User: A histidine sits on a loop of my target, a protein-tyrosine-phosphatase from an unclassified Streptomyces, beside a short helical stretch. What suits a nanobody at this site?

Target: MSEPRHVLVVCMGNYCRSPLAALLISATSDGAIEAKSAGLRDWHVGEAAHPLMVTTAADLGYDLTRHRGAELTPELIEWADALVAVDDETARALAERAPGRPVHVLAGGVADPYKQPPQAFIDAAHQIERAAREYSTSGLADRP

Starting nanobody: EVQLVESGGGLVQAGGSLRLSCVASGISDKLPFVAWYRQPPGNERDWVATIDGDDTYYADSVKGRFTVSRDNAKNTLYLQMNSLEPEDTATYYCWDARRNIWGQGTLVTVSS

Model: Every structure and every gain, loss or tie here is a computed estimate, not a measurement. Numbering runs sequentially along each chain.

The site combines the target's loop residues His50 and Lys115 with nonpolar Pro51, Leu52, Pro117 and Pro118. The binder meets it with all three CDR loops and framework residues Tyr37 and Trp47.

User: Each round builds on the best design so far. Does F33W+D55E+Y57L make a better binder?

Model: No, it is predicted to be poorer. In the starting binder, CDR1's Phe33 rests against target His50, Leu52 and Pro118. In CDR2, Asp55 hydrogen-bonds to target Tyr114 and Tyr57 lies against target Lys115. The variant has no reliable placement, so its contacts are unknown.

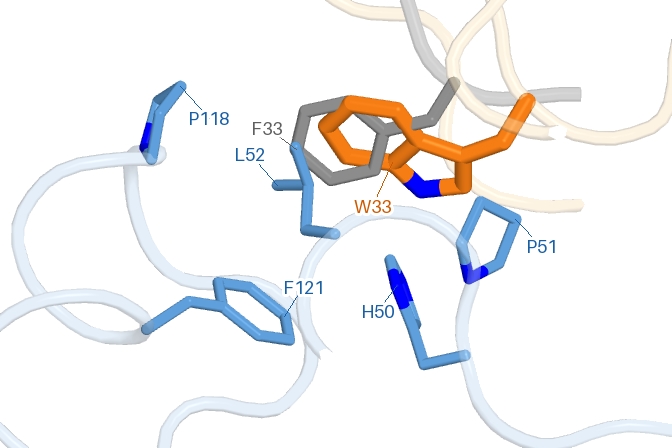
F33W near target His50, Leu52 and Pro118, with the old side chain gray, the new one orange and target residues blue. Here and below, any dashes link polar atoms that lie close in one sampled model; the text follows the consensus of the predictions, so the two can differ.

User: Say we make D55F+Y57F. Gain, loss or no real change?

Model: A large predicted loss, with no dependable pose. Phenylalanine cannot reproduce the side-chain hydrogen bond to target Tyr114, which may contribute.

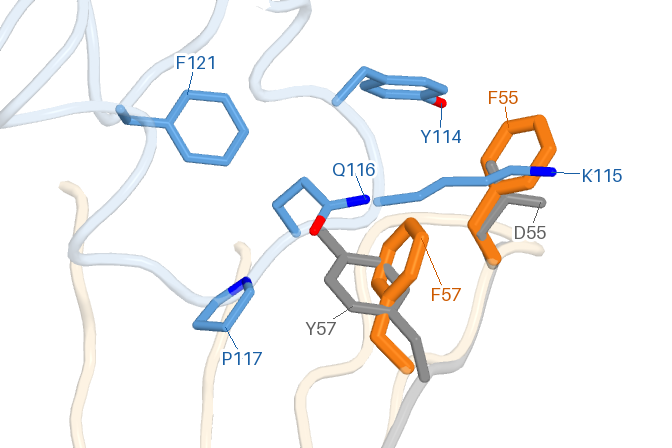
D55F+Y57F overlaid on the earlier pose, near target Tyr114 and Lys115.

User: True or false: D52E+D55N+Y57P costs binding.

Model: True, and heavily, by prediction. The binder's Asp52, in CDR2, hydrogen-bonds to target His50. The variant's position is uncertain, but proline might distort this loop.

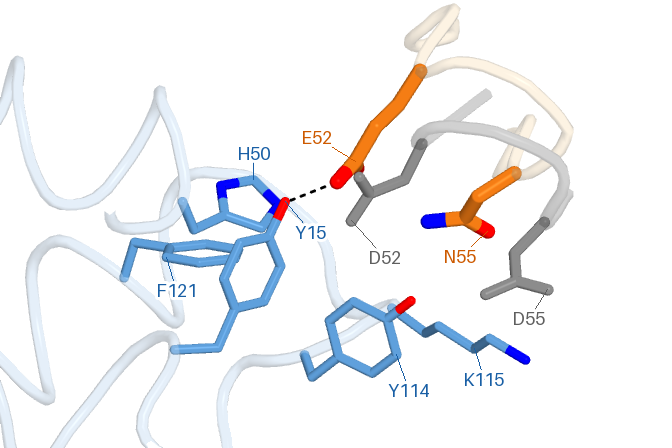
D52E and D55N near target His50 and Tyr114.

User: Will F33V+D55T+Y57Q engage the target more strongly?

Model: No, far less strongly in the model, which cannot place it firmly. Removing both rings plausibly sacrifices packing against target His50 and Lys115.

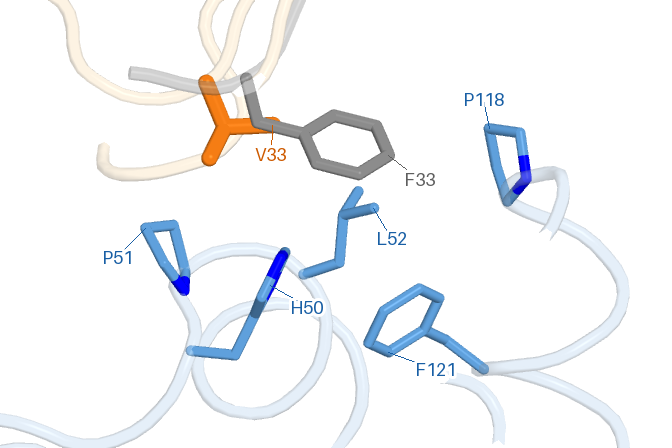
F33V near target His50, Leu52 and Pro118.

User: What would you expect from F33G+T50L+D55K?

Model: Expect much weaker binding, with no settled pose. The binder's Thr50, in CDR2, only grazes target Pro118. Glycine strips away the ring at 33, and the new lysine may repel target Lys115.

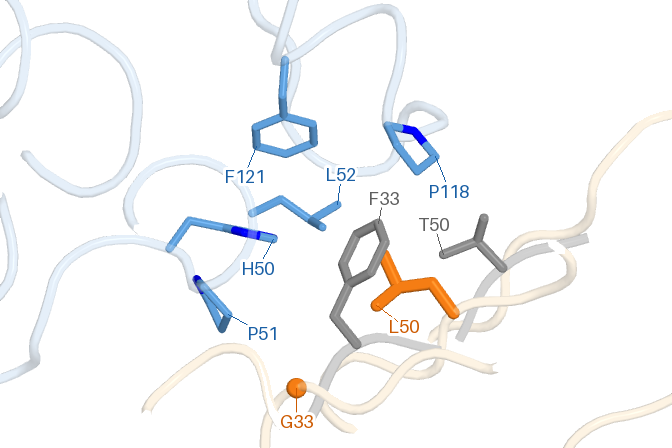
F33G and T50L near target His50 and Pro118.

User: Is T50A+Y57G+A97F an improvement?

Model: No, it is modelled as far poorer. The binder's Ala97, in CDR3, touches target Leu52 and hydrogen-bonds through its backbone to target Thr55. A ring might crowd that spot, but without a trustworthy pose this is conjecture.

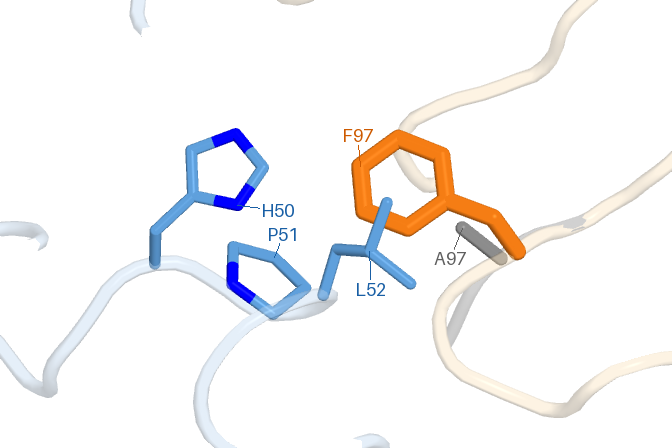
A97F overlaid on the earlier pose, near target Pro51 and Leu52.

User: Gain or loss with P32L+D55P?

Model: A large computed loss. The binder's Pro32, in CDR1, sits against target Pro51. Moving a proline from CDR1 to CDR2 could reshape both loops, though no clear pose emerges.

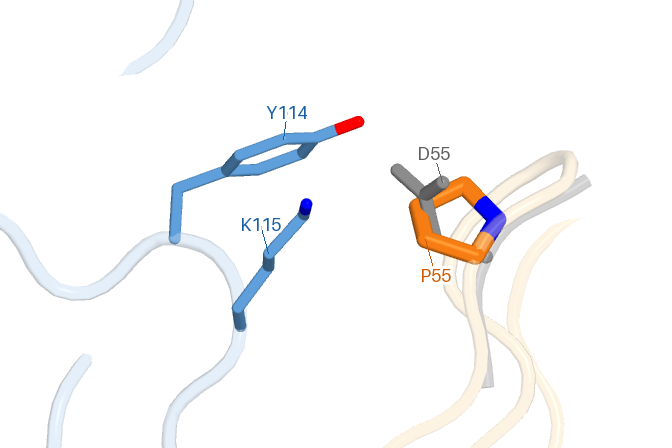
D55P overlaid on the earlier pose, near target Tyr114 and Lys115.

User: True or false: F33P+D52T+Y57F weakens binding.

Model: True, the predicted drop is steep and the placement unreliable. Both binder residues that contact target His50 change together, a possible cause.

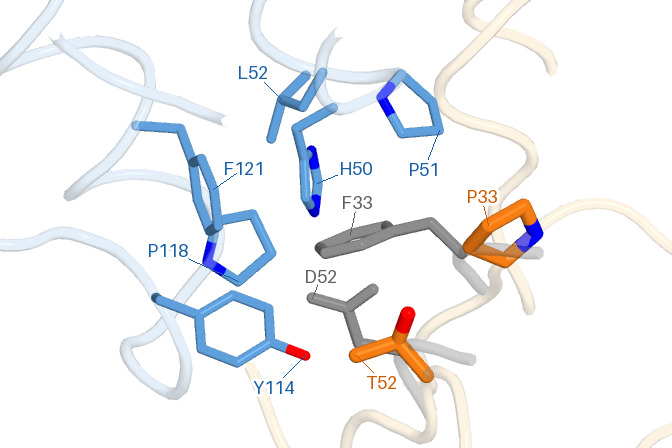
F33P and D52T overlaid on the earlier pose, near target His50 and Pro118.

User: Will P32F+D55V+Y57W hold more tightly?

Model: No, about as tightly, by prediction. The binder's Phe32 keeps the contact with target Pro51. Val55 gives up the hydrogen bond and only brushes target Tyr114 and Lys115, while Trp57 packs against target Lys115 and Gln116 and hydrogen-bonds to their backbone. These effects may cancel, and the Tyr114 bond appears dispensable. The starting design stays.

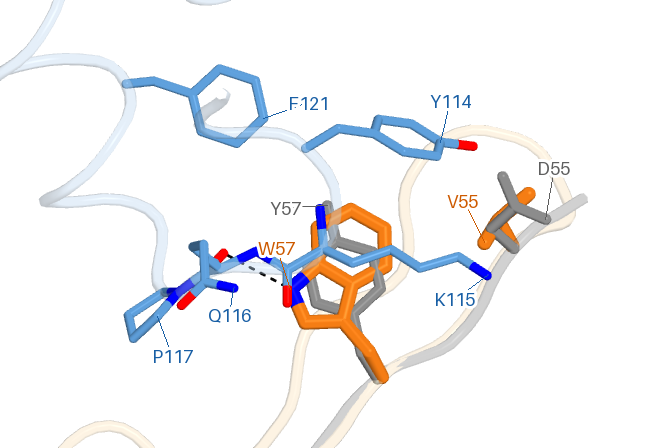
Y57W and D55V near target Tyr114, Lys115 and Gln116.

User: What should I expect from F33V+D52A+Y57R?

Model: Expect far weaker binding, with no credible pose. Both binder partners of target His50 shrink, and arginine may sit poorly beside target Lys115.

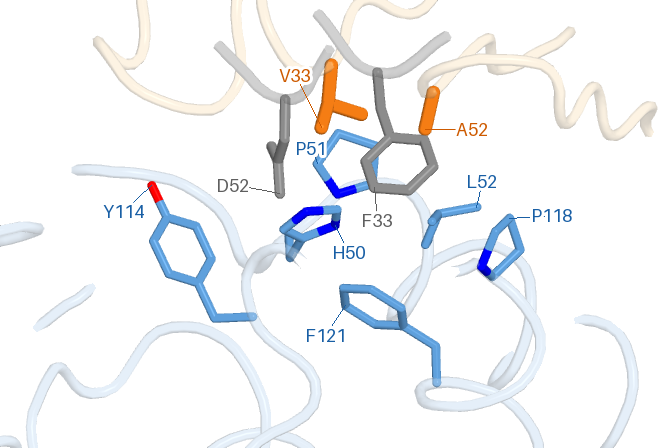
F33V and D52A near target His50 and Pro118.

User: Is D52E+G53K+A97I a better binder?

Model: Yes, it is predicted to be better, and becomes the best design so far. The binder's longer Glu52 keeps the hydrogen bond to target His50 and adds packing. Lys53 forms a salt bridge with target Glu47, where glycine had no lasting contact. Ile97 covers target Pro51 as well as Leu52, a good nonpolar match.

Meanwhile, the binder's Phe33 trades target Leu52 and Pro118 for Pro51, and its backbone bonds from 97 and 98 to target Thr55 drop out. No single substitution can take the credit.

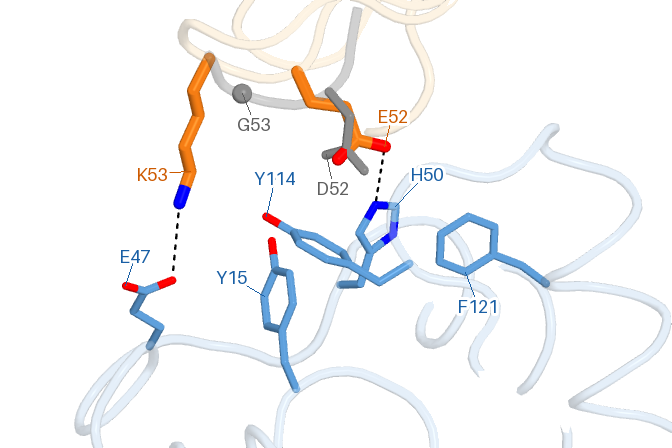
D52E and G53K near target Glu47 and His50.

User: Say we add V34M+Y57L. Gain or loss?

Model: A predicted gain, and both carry forward. The binder's residue 34, in CDR1, has no stable target contact before or after. Leu57 meets target Gln116 and Pro117 rather than Lys115, and leucine plausibly suits the proline ring. The binder's Tyr37 and Trp95 lose target Pro118, however, so contacts offer only a partial explanation.

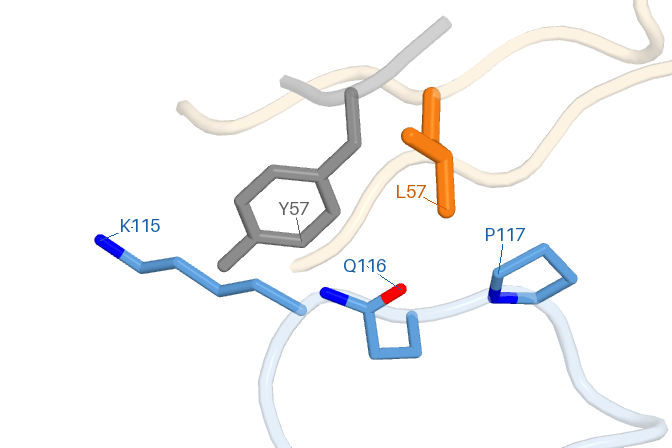
Y57L near target Lys115, Gln116 and Pro117.

User: True or false: F33W+T50E+R98I costs binding.

Model: True, a great deal in the model, and the pose becomes uncertain. Beforehand, the binder's Phe33 lies against target Pro51, which Arg98 in CDR3 just brushes. Glu50 might put an unwelcome charge beside nonpolar target Pro118.

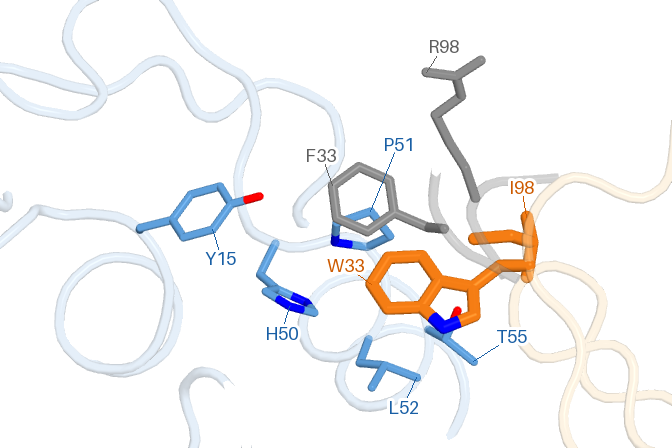
F33W and R98I near target His50, Pro51 and Thr55.

User: Will F33S+E52L engage more strongly?

Model: No, much less strongly by prediction, with no firm placement. Serine has no ring to cover target Pro51, and leucine's side chain cannot hydrogen-bond to target His50. Either could matter.

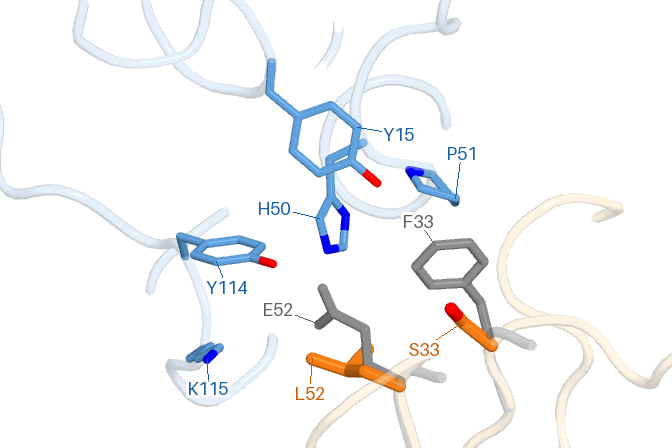
E52L+F33S overlaid on the earlier pose, near target His50 and Pro51.

User: What would you expect from R98T+R99N?

Model: Expect stronger binding, so both are kept. Two positive charges leave CDR3, but the contacts don't explain the gain. Residue 98 still skims target Pro51, and 99 still has no steady partner.

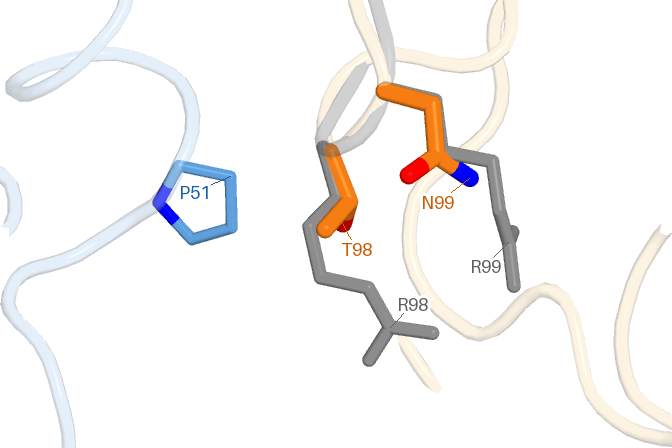
R98T+R99N near target Pro51.

User: Is D29S+F33W better than the best design so far?

Model: No, it is computed to be poorer. The binder's residue 29, in CDR1, stays clear of the target. Trp33 covers target His50 and Pro51, as Phe33 does by this stage, while the binder's Glu52 loses its hydrogen bond to His50.

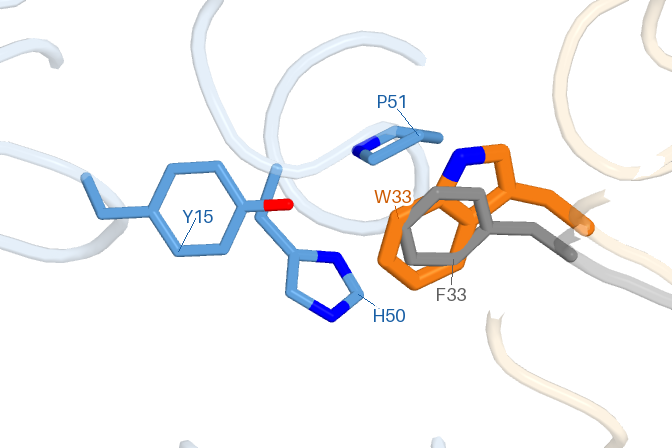
F33W near target Tyr15, His50 and Pro51.

User: And K30G+P32E+F33W: gain, loss or no real change?

Model: A predicted gain, and all three are kept. The binder's residues 30 and 32 have no lasting target contact before or after, and Trp33 again covers target His50 and Pro51. The binder's Trp95 regains target Pro118 but leaves Thr55.

The Glu52 bond to target His50 disappears here too, so that loss alone cannot explain the previous round. The difference lies in the accompanying CDR1 substitutions, perhaps through loop shape or charge.

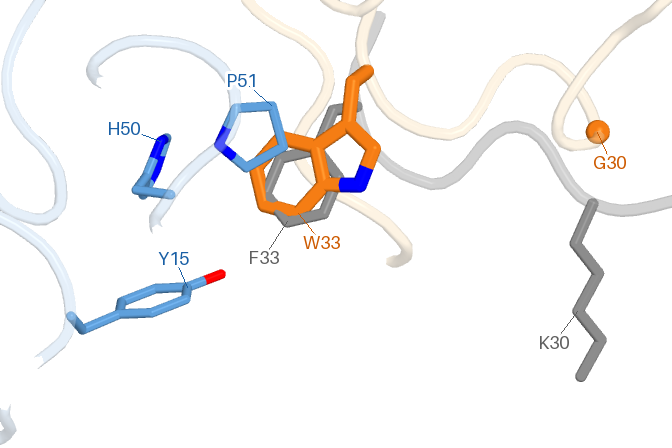
F33W and K30G with target Tyr15, His50 and Pro51.

User: Which design is best overall, and what does this target want?

Model: The one carrying K30G+P32E+F33W+V34M+D52E+G53K+Y57L+A97I+R98T+R99N. It is predicted to bind far better than the start, with a confidently modelled interface.

Final nanobody: EVQLVESGGGLVQAGGSLRLSCVASGISDGLEWMAWYRQPPGNERDWVATIEKDDTLYADSVKGRFTVSRDNAKNTLYLQMNSLEPEDTATYYCWDITNNIWGQGTLVTVSS

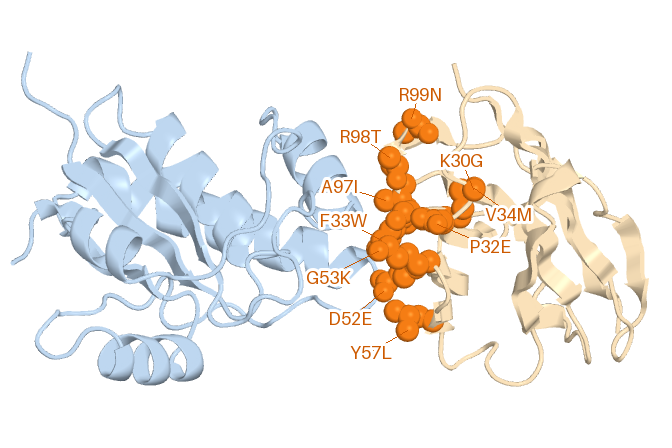
The final complex, with the target pale blue, the binder pale orange and substituted side chains as orange spheres.

The predictions favor nonpolar cover for the target's prolines and leucine. That means an aromatic ring at binder position 33 on His50 and Pro51, Trp47 on Pro117 and Pro118, Trp95 on Leu52 and Pro118, and Ile97 on Pro51 and Leu52.

They also favor acids at binder positions 52 and 55, which both end up in salt bridges with target Lys115 while Leu57 packs against it. In CDR3, Ile97's backbone hydrogen-bonds to target Thr55 in the final model, and Asn100 touches Thr55 and hydrogen-bonds to target Asp59. Neutral polar residues are preferred over the arginine pair at 98 and 99.

The predictions discourage a nonaromatic residue at 33, removing the acid at 52, and prolines at 55 or 57. Each appears only alongside other substitutions, so these are cautions rather than isolated effects.